# Reading mutations in a minibinder against dihydrofolate reductase

The target is bacterial dihydrofolate reductase.

Target sequence: MIISAIVAKSLNNVIGKNNQLPWHLPADLRHFKALTLNHHILMGRKTFESIGKPLPQRVCIVLSRGADALKEQVESLVWVSALEMGIAYAKEQGEKELFIIGGAEIYRLAMPLLHRLYVTEVHTYLEGDAFFPEIDKKIWIEKSRKSHIKDEKNPFDYDFIVYEKSLE

Starting binder: DIMVMRRLKEMVDDIKEALRKGYDDIQVFSLMDSLIQHIKANPSVTEEIREEVRQDIRATMIATGYERFKYMLDDI

Here is the predicted structure of the unmutated complex.
Amino acid sequence: MIISAIVAKSLNNVIGKNNQLPWHLPADLRHFKALTLNHHILMGRKTFESIGKPLPQRVCIVLSRGADALKEQVESLVWVSALEMGIAYAKEQGEKELFIIGGAEIYRLAMPLLHRLYVTEVHTYLEGDAFFPEIDKKIWIEKSRKSHIKDEKNPFDYDFIVYEKSLE
Amino acid sequence: DIMVMRRLKEMVDDIKEALRKGYDDIQVFSLMDSLIQHIKANPSVTEEIREEVRQDIRATMIATGYERFKYMLDDI
């Protein structure tokens, strides 16, 4: 099973401020859906609370500590108390690619276990309180980059980047 | 057919709830895009029904102030 992160970040690694994205980028929302559709997605409790309920045509795995594992267990929503339990669950379900979707704490916990990064790099510098870990270019090899210029609906230039971890 | 229209109603109701509750853009986009794909896949959804759907969602967007996906109504 491939373990991937998917993230949209500024040039200075900002992924949020006050539990909100500091931009509206419809092209990235479409990109996120295209990559994650029909997959397991793993997130922290705060990220799940912001999306409100399971995303259509995905299985949501929510990392939450303690008695929160007694929350509603439905086909599309699974609660786990540890990152490794969420990974094991997805693997047991026959998942081919698990997506880590945030927030900042979950990205930090998952980083040693990731095989692939899907990064949307938004061409701006922003102040924020949530960050994606710095990507060590000695470990992470850029496999593709698709550059886009701003338009009427997407107010920033952005790149869709794929990194893969060196197997050495 | 009956199943197509039942699913359409469920999708519209889900969108309206997400708008009323102020769910994240990822959720609202996902629901809107799923509705658009359902309509495209089902020619039995007539233009009259599509216009009713547009008006219902538009009215909910206005009432909630959650209007950033209003441009997606053009794809319905």
């Amino acid at each position: 099973m491939i373990i991937s992160a998917i993230v949209a970040k500024s040039l200075n690694n900002v992924i949020g401020k006050n539990n909100q994205l500091p931009w509206h980028l419809p092209a990235d929302l479409r990109h996120f859906k295209a990559l994650t559709l029909n997959h397991h997605i793993l997130m922290g409790r705060k990220t799940f609370e912001s999306i409100g309920k399971p995303l259509p045509q995905r299985v949501c795995i929510v990392l939450s500590r303690g008695a929160d594992a007694l929350k509603e267990q439905v086909e599309s929503l699974v609660w786990v108390s540890a990152l490794e339990m969420g990974i094991a669950y997805a693997k047991e379900q026959g998942e081919k690619e698990l997506f880590i979707i945030g927030g900042a704490e979950i990205y930090r916990l998952a980083m040693p276990l990731l095989h692939r990064l899907y990064v949307t790099e938004v061409h701006t510098y922003l102040e924020g309180d949530a960050f994606f870990p710095e990507i060590d270019k000695k470990i992470w090899i850029e496999k593709s980059r698709k550059s886009h210029i701003k338009d009427e609906k997407n107010p920033f230039d952005y790149d869709f980047i794929v990194y893969e971890k060196s197997l050495e | 057919d009956i199943m197509v229209m039942r699913r359409l109603k469920e999708m519209v109701d889900d969108i309206k709830e997400a708008l009323r509750k102020g769910y994240d853009d990822i959720q609202v986009f996902s629901l809107m895009d799923s509705l658009i794909q359902h309509i495209k896949a089902n020619p039995s959804v007539t233009e009259e029904i599509r216009e009713e759907v547009r008006q219902d969602i538009r009215a909910t967007m206005i009432a909630t102030g959650y209007e950033r996906f209003k441009y997606m109504l053009d794809d319905i």

Every structure and outcome here is a model's prediction, and none comes from a laboratory measurement.

## 1. What does p.Ser30Tyr do in the binder's second helix?

The mutant comes out far behind the starting design in the prediction. Serine lies against the target's Pro56 and hydrogen-bonds to its Arg58, whereas with tyrosine the model cannot place the binder reliably. The ring is probably too bulky here.

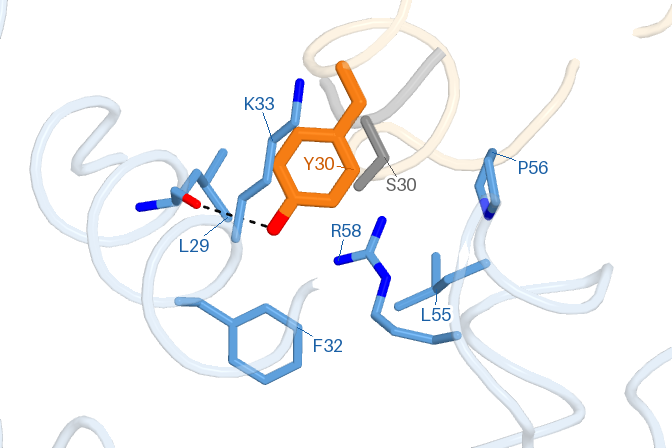
Close-up of p.Ser30Tyr near the target's Pro56 and Arg58, with the old side chain gray, the new one orange and target residues blue. These views use one predicted model apiece and draw its polar contacts as dashes; a bond that most other predictions lack is treated as absent in the text.

## 2. How does p.Phe29Asn fare, one position earlier?

Predicted binding is weaker. Phenylalanine rests on the target's Leu29, Arg30 and Lys33, and with asparagine the binding mode becomes uncertain. Arginine and lysine have greasy stems beneath their charges, which a small amide presumably covers poorly.

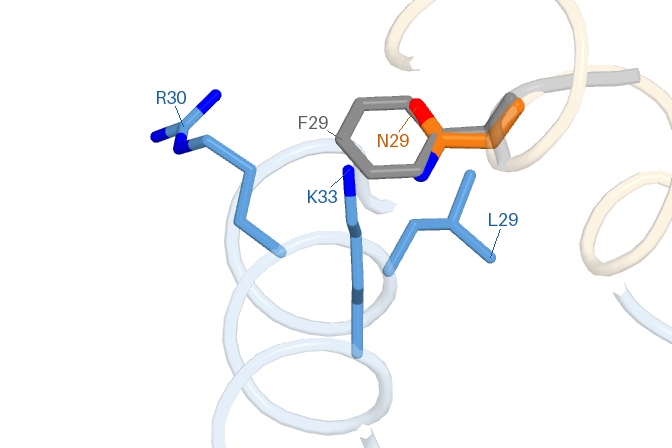
The p.Phe29Asn mutation beside the target's Leu29, Arg30 and Lys33.

## 3. What happens with p.Gln27Tyr in the same helix?

This mutation is predicted to be deleterious. Glutamine hydrogen-bonds to the backbone of the target's Lys53 and Pro54 and leans on its Leu55. The mutant has no dependable pose, perhaps because a rigid ring cannot reproduce the amide's bonding geometry.

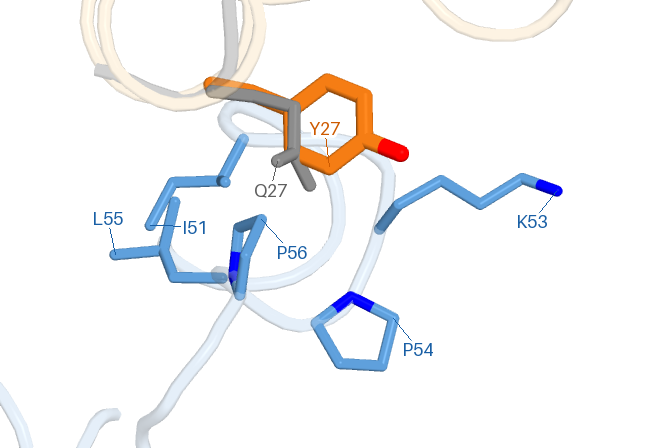
The p.Gln27Tyr mutation with the target's Lys53, Pro54 and Leu55.

## 4. And if the substitution is p.Gln27Glu?

The modelled interaction gets much weaker, and no trustworthy complex emerges. Glutamate keeps glutamine's shape but cannot donate a hydrogen bond. It would probably face the target's backbone carbonyls with a negative charge, so shape alone appears insufficient.

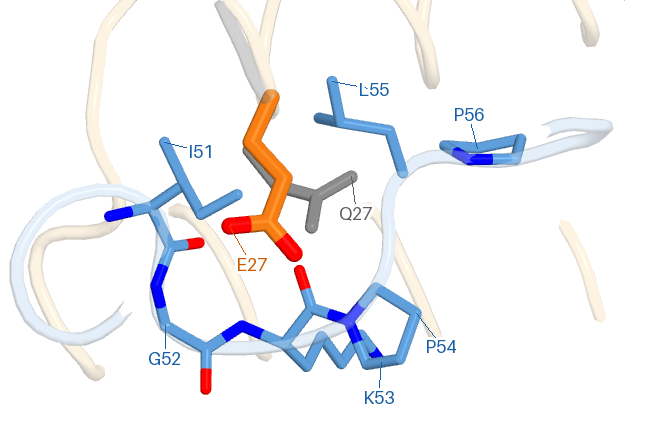
The p.Gln27Glu mutant laid onto the earlier design's pose, near the target's Lys53, Pro54 and Leu55.

## 5. What follows from p.Tyr23Arg, in the loop before the second helix?

This mutant comes out behind in the prediction, so the starting design is still the running best. Tyrosine covers the target's Gly52 and Lys53, but with arginine the binder's placement is unresolved. Losing the ring and bringing a positive charge near that lysine may both hurt.

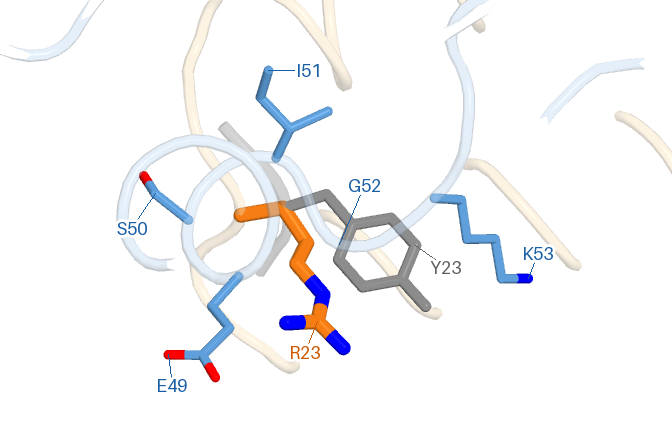
The p.Tyr23Arg mutation next to the target's Gly52 and Lys53.

## 6. How does p.Phe29Arg compare?

Predicted binding is much weaker, with no convincing docked arrangement. Phenylalanine's neighbors on the target include the positively charged Arg30 and Lys33, so arginine plausibly replaces useful packing with repulsion.

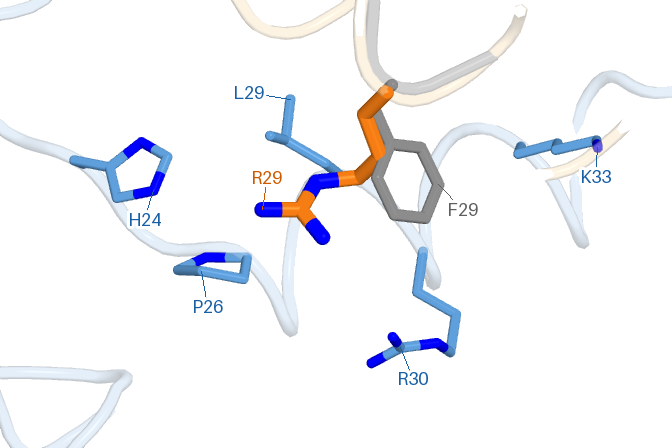
The p.Phe29Arg mutant superimposed on the earlier design's pose, with the target's Leu29, Arg30 and Lys33.

## 7. What does p.Tyr23Trp do in the loop?

The mutant comes out far ahead in the prediction and becomes the running best. Tryptophan keeps tyrosine's contacts with the target's Gly52 and Lys53 and also reaches Ile51. Glycine leaves the backbone exposed for a flat ring to lie on, and the broader indole probably covers this stretch more fully.

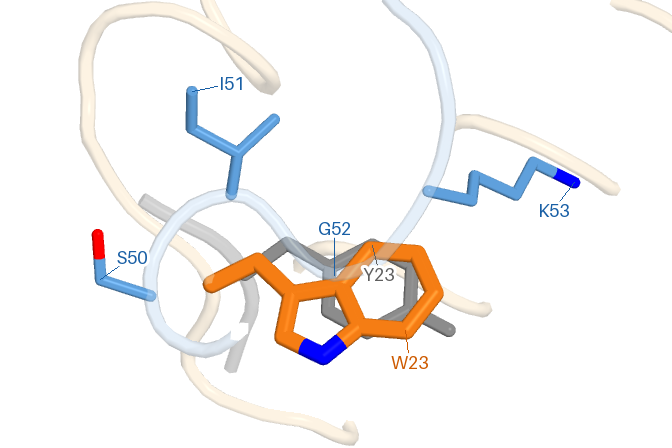
The p.Tyr23Trp mutation alongside the target's Ile51, Gly52 and Lys53.

## 8. With Trp23 in place, what comes of p.Phe29Leu?

The modelled interaction gets weaker. Leucine still touches the target's Leu29 and Arg30 but no longer its Lys33. The binder's Asp33 gains a salt bridge to the target's Arg30, while binder residues Leu31 and Tyr71 lose the target's Pro56 and Pro26, respectively. The smaller side chain seems to change how the binder sits.

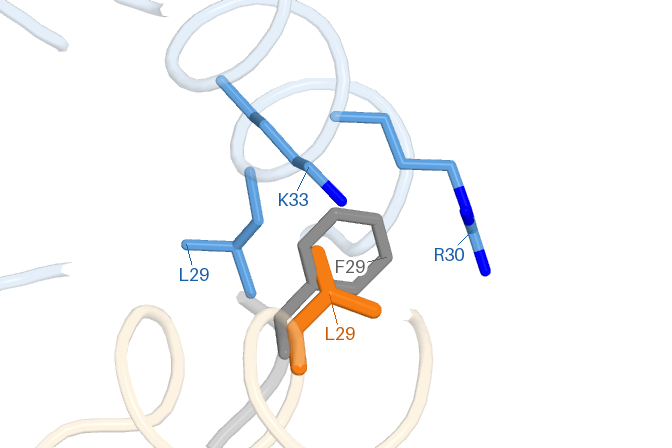
The p.Phe29Leu mutation facing the target's Leu29, Arg30 and Lys33.

## 9. Where does p.Gln27Leu land?

It lands far behind in the prediction. In the running best, glutamine hydrogen-bonds to the backbone of the target's Ile51 and Lys53 and packs against Ile51 and Leu55. Leucine touches all these residues but forms no hydrogen bonds, and the binder's Asp25 slips off the target's Leu29. Packing evidently cannot replace the amide.

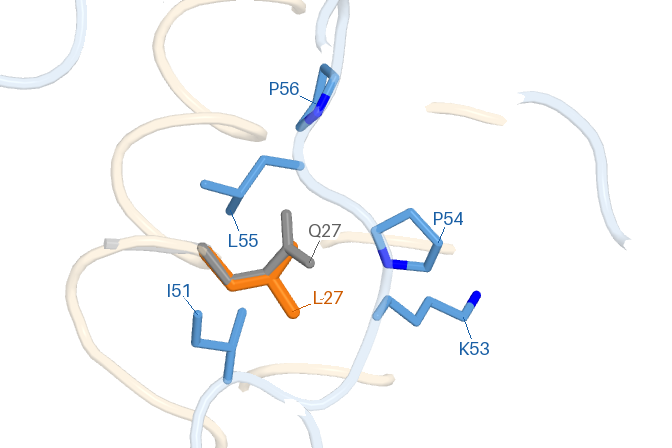
The p.Gln27Leu mutation among the target's Ile51, Lys53 and Leu55.

## 10. What is the effect of p.Phe29Met?

It is predicted to be strongly deleterious. Methionine keeps the target's Leu29 and Arg30, exchanging Lys33 for Pro26. The binder's Asp24 gains a hydrogen bond to the target's Ser50, and its Asp33 a salt bridge to Arg30.

However, the binder's Glu17 loses its salt bridge to the target's Lys53, its Gln27 the backbone bond to Ile51, and its Ser30 the contact with Pro56. A flexible chain may position the helix less well than a flat ring.

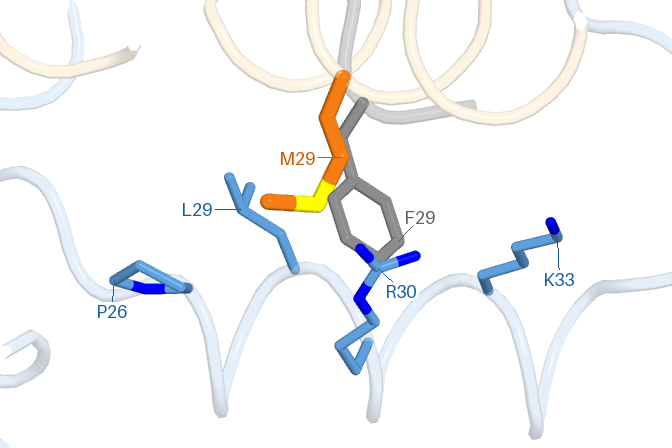
The p.Phe29Met mutation with the target's Pro26, Leu29, Arg30 and Lys33.

## 11. What about p.Ser34Asn, further along the second helix?

Predicted binding is much stronger, and Asn34 joins Trp23 in the running best. Serine only grazes the target's Lys33, Pro56 and Gln57, whereas asparagine hydrogen-bonds to Lys33 and Gln57, probably thanks to its longer reach. The binder's Asp33 also gains a salt bridge to the target's Arg30, although its Ser30 leaves Pro56.

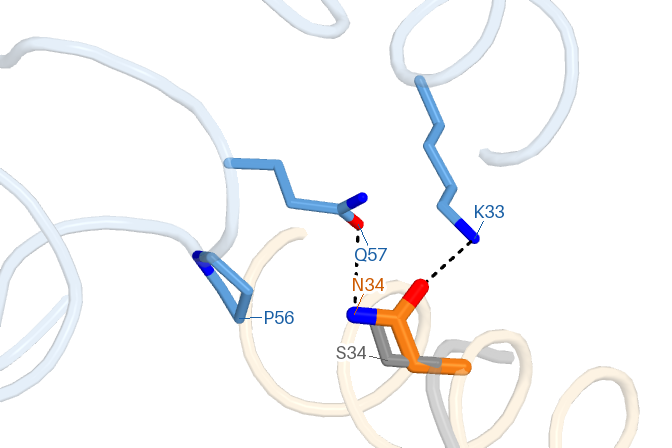
The p.Ser34Asn mutation near the target's Lys33, Pro56 and Gln57.

## 12. What does p.Ile49Val change in the third helix?

The mutation is predicted to be neutral and is not carried forward. Neither side chain makes lasting contact with the target, which likely explains why removing a methyl group matters so little.

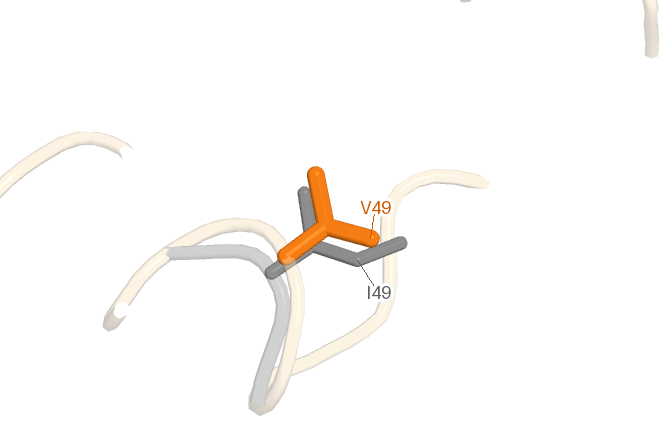
The p.Ile49Val mutation, with no target residue near enough to be drawn.

## 13. How does the loop respond to p.Trp23Arg?

The modelled interaction becomes much weaker. Tryptophan spans the target's Ile51, Gly52 and Lys53, while arginine again leaves the pose in doubt. A long, charged side chain appears to be a poor substitute for an aromatic surface.

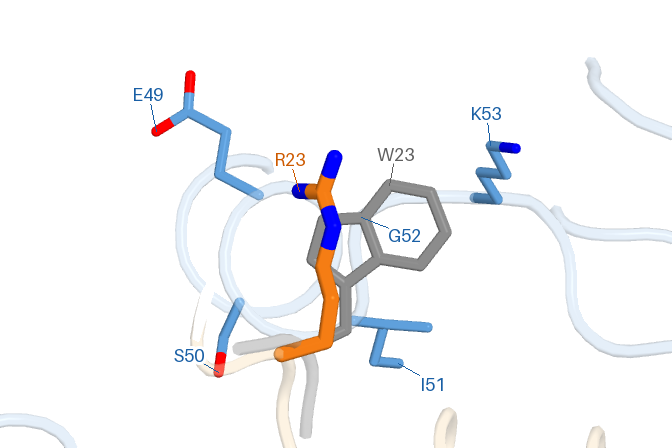
The p.Trp23Arg mutation beside the target's Ile51, Gly52 and Lys53.

## 14. What results from p.Asp25Pro at the start of the second helix?

This mutant comes out far behind in the prediction. Aspartate hydrogen-bonds to the target's His24 and rests on its Leu29, while proline merely brushes Leu29.

The binder's Ser30 regains the target's Pro56, and its Asp74 pairs with Lys153. But binder residues Asp24 and Ile26 stop packing against the target's Ser50 and Leu55, respectively, and the bridge from Asp33 to the target's Arg30 breaks. Proline often suits helix starts, yet here it may shift the neighboring residues as well as removing a polar contact.

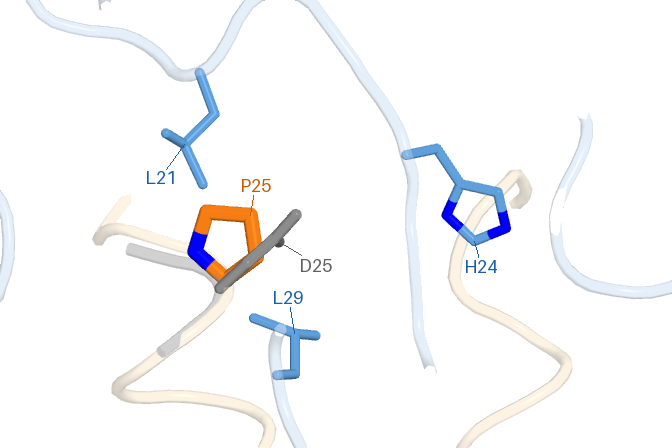
The p.Asp25Pro mutation near the target's His24 and Leu29.

## 15. How does p.Trp23Gln turn out?

Predicted binding is far weaker, and the model finds no settled position for the binder. Glutamine is uncharged, so repulsion cannot explain every setback at this position. The likelier common cause is the missing ring over the target's Ile51, Gly52 and Lys53.

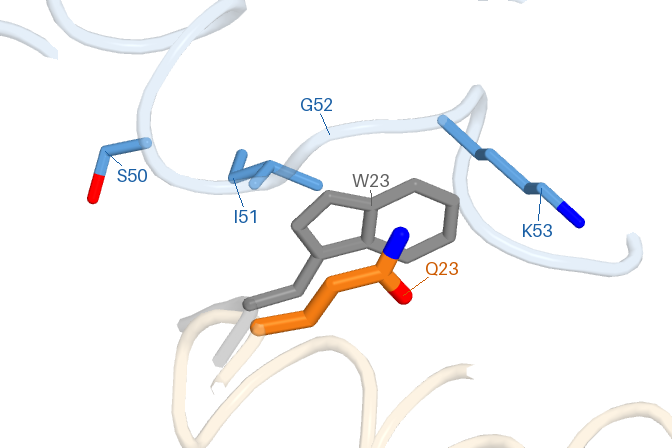
The p.Trp23Gln mutation with the target's Ile51, Gly52 and Lys53.

## 16. What does p.Ser30Asp do?

The mutation is predicted to be beneficial and is kept. Serine's hydrogen bond to the target's Arg58 gives way to a salt bridge, and aspartate also packs against the target's Lys33. Unlike tyrosine, it seems compact enough to fit, and its charge complements these basic neighbors.

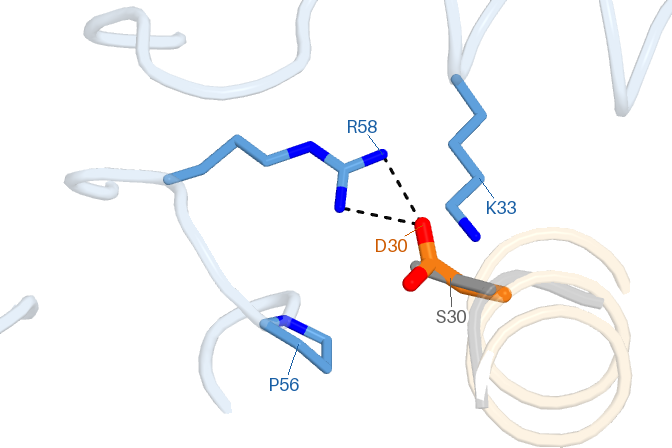
The p.Ser30Asp mutation with the target's Lys33, Pro56 and Arg58.

## What does this target want from a binder?

The best design overall is p.Tyr23Trp/p.Ser30Asp/p.Ser34Asn, which comes out far ahead of the starting design in the prediction and has a confidently modelled interface.

Final binder: DIMVMRRLKEMVDDIKEALRKGWDDIQVFDLMDNLIQHIKANPSVTEEIREEVRQDIRATMIATGYERFKYMLDDI

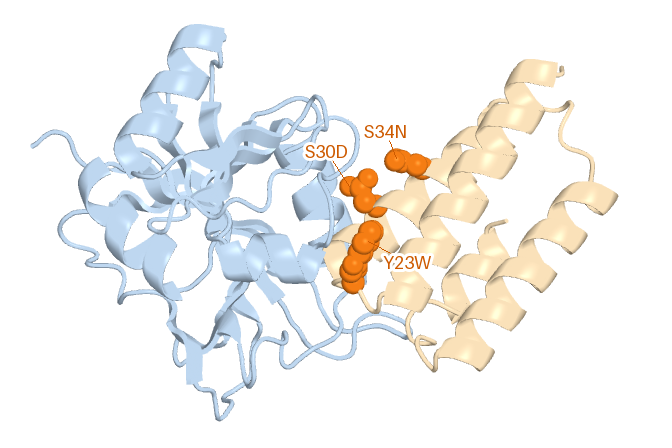
The whole final complex, with the target pale blue, the binder pale orange and the side chains that differ from the start as orange spheres.

The predictions favor an interface carried by the binder's second helix and the loop before it. Position 23 does best with a broad aromatic ring, tryptophan, over the target's Ile51 to Lys53. Position 27 favors glutamine, whose amide bonds to that loop's backbone, and position 29 favors phenylalanine against the target's Leu29 and Arg30.

Around this core, the predictions favor compact polar side chains: aspartate at 25, aspartate at 30 for the target's Arg58, and asparagine at 34, which in the final model keeps its bond to the target's Lys33 but not to Gln57. The binder's Asp14 and Glu17 pair with the target's Lys53, and its Asp33 with Arg30 and Lys33, though these positions were never varied.

The changes to avoid, by these predictions, are removing the ring at 23 or 29, replacing the amide at 27, and putting a bulky ring at 30 or proline at 25.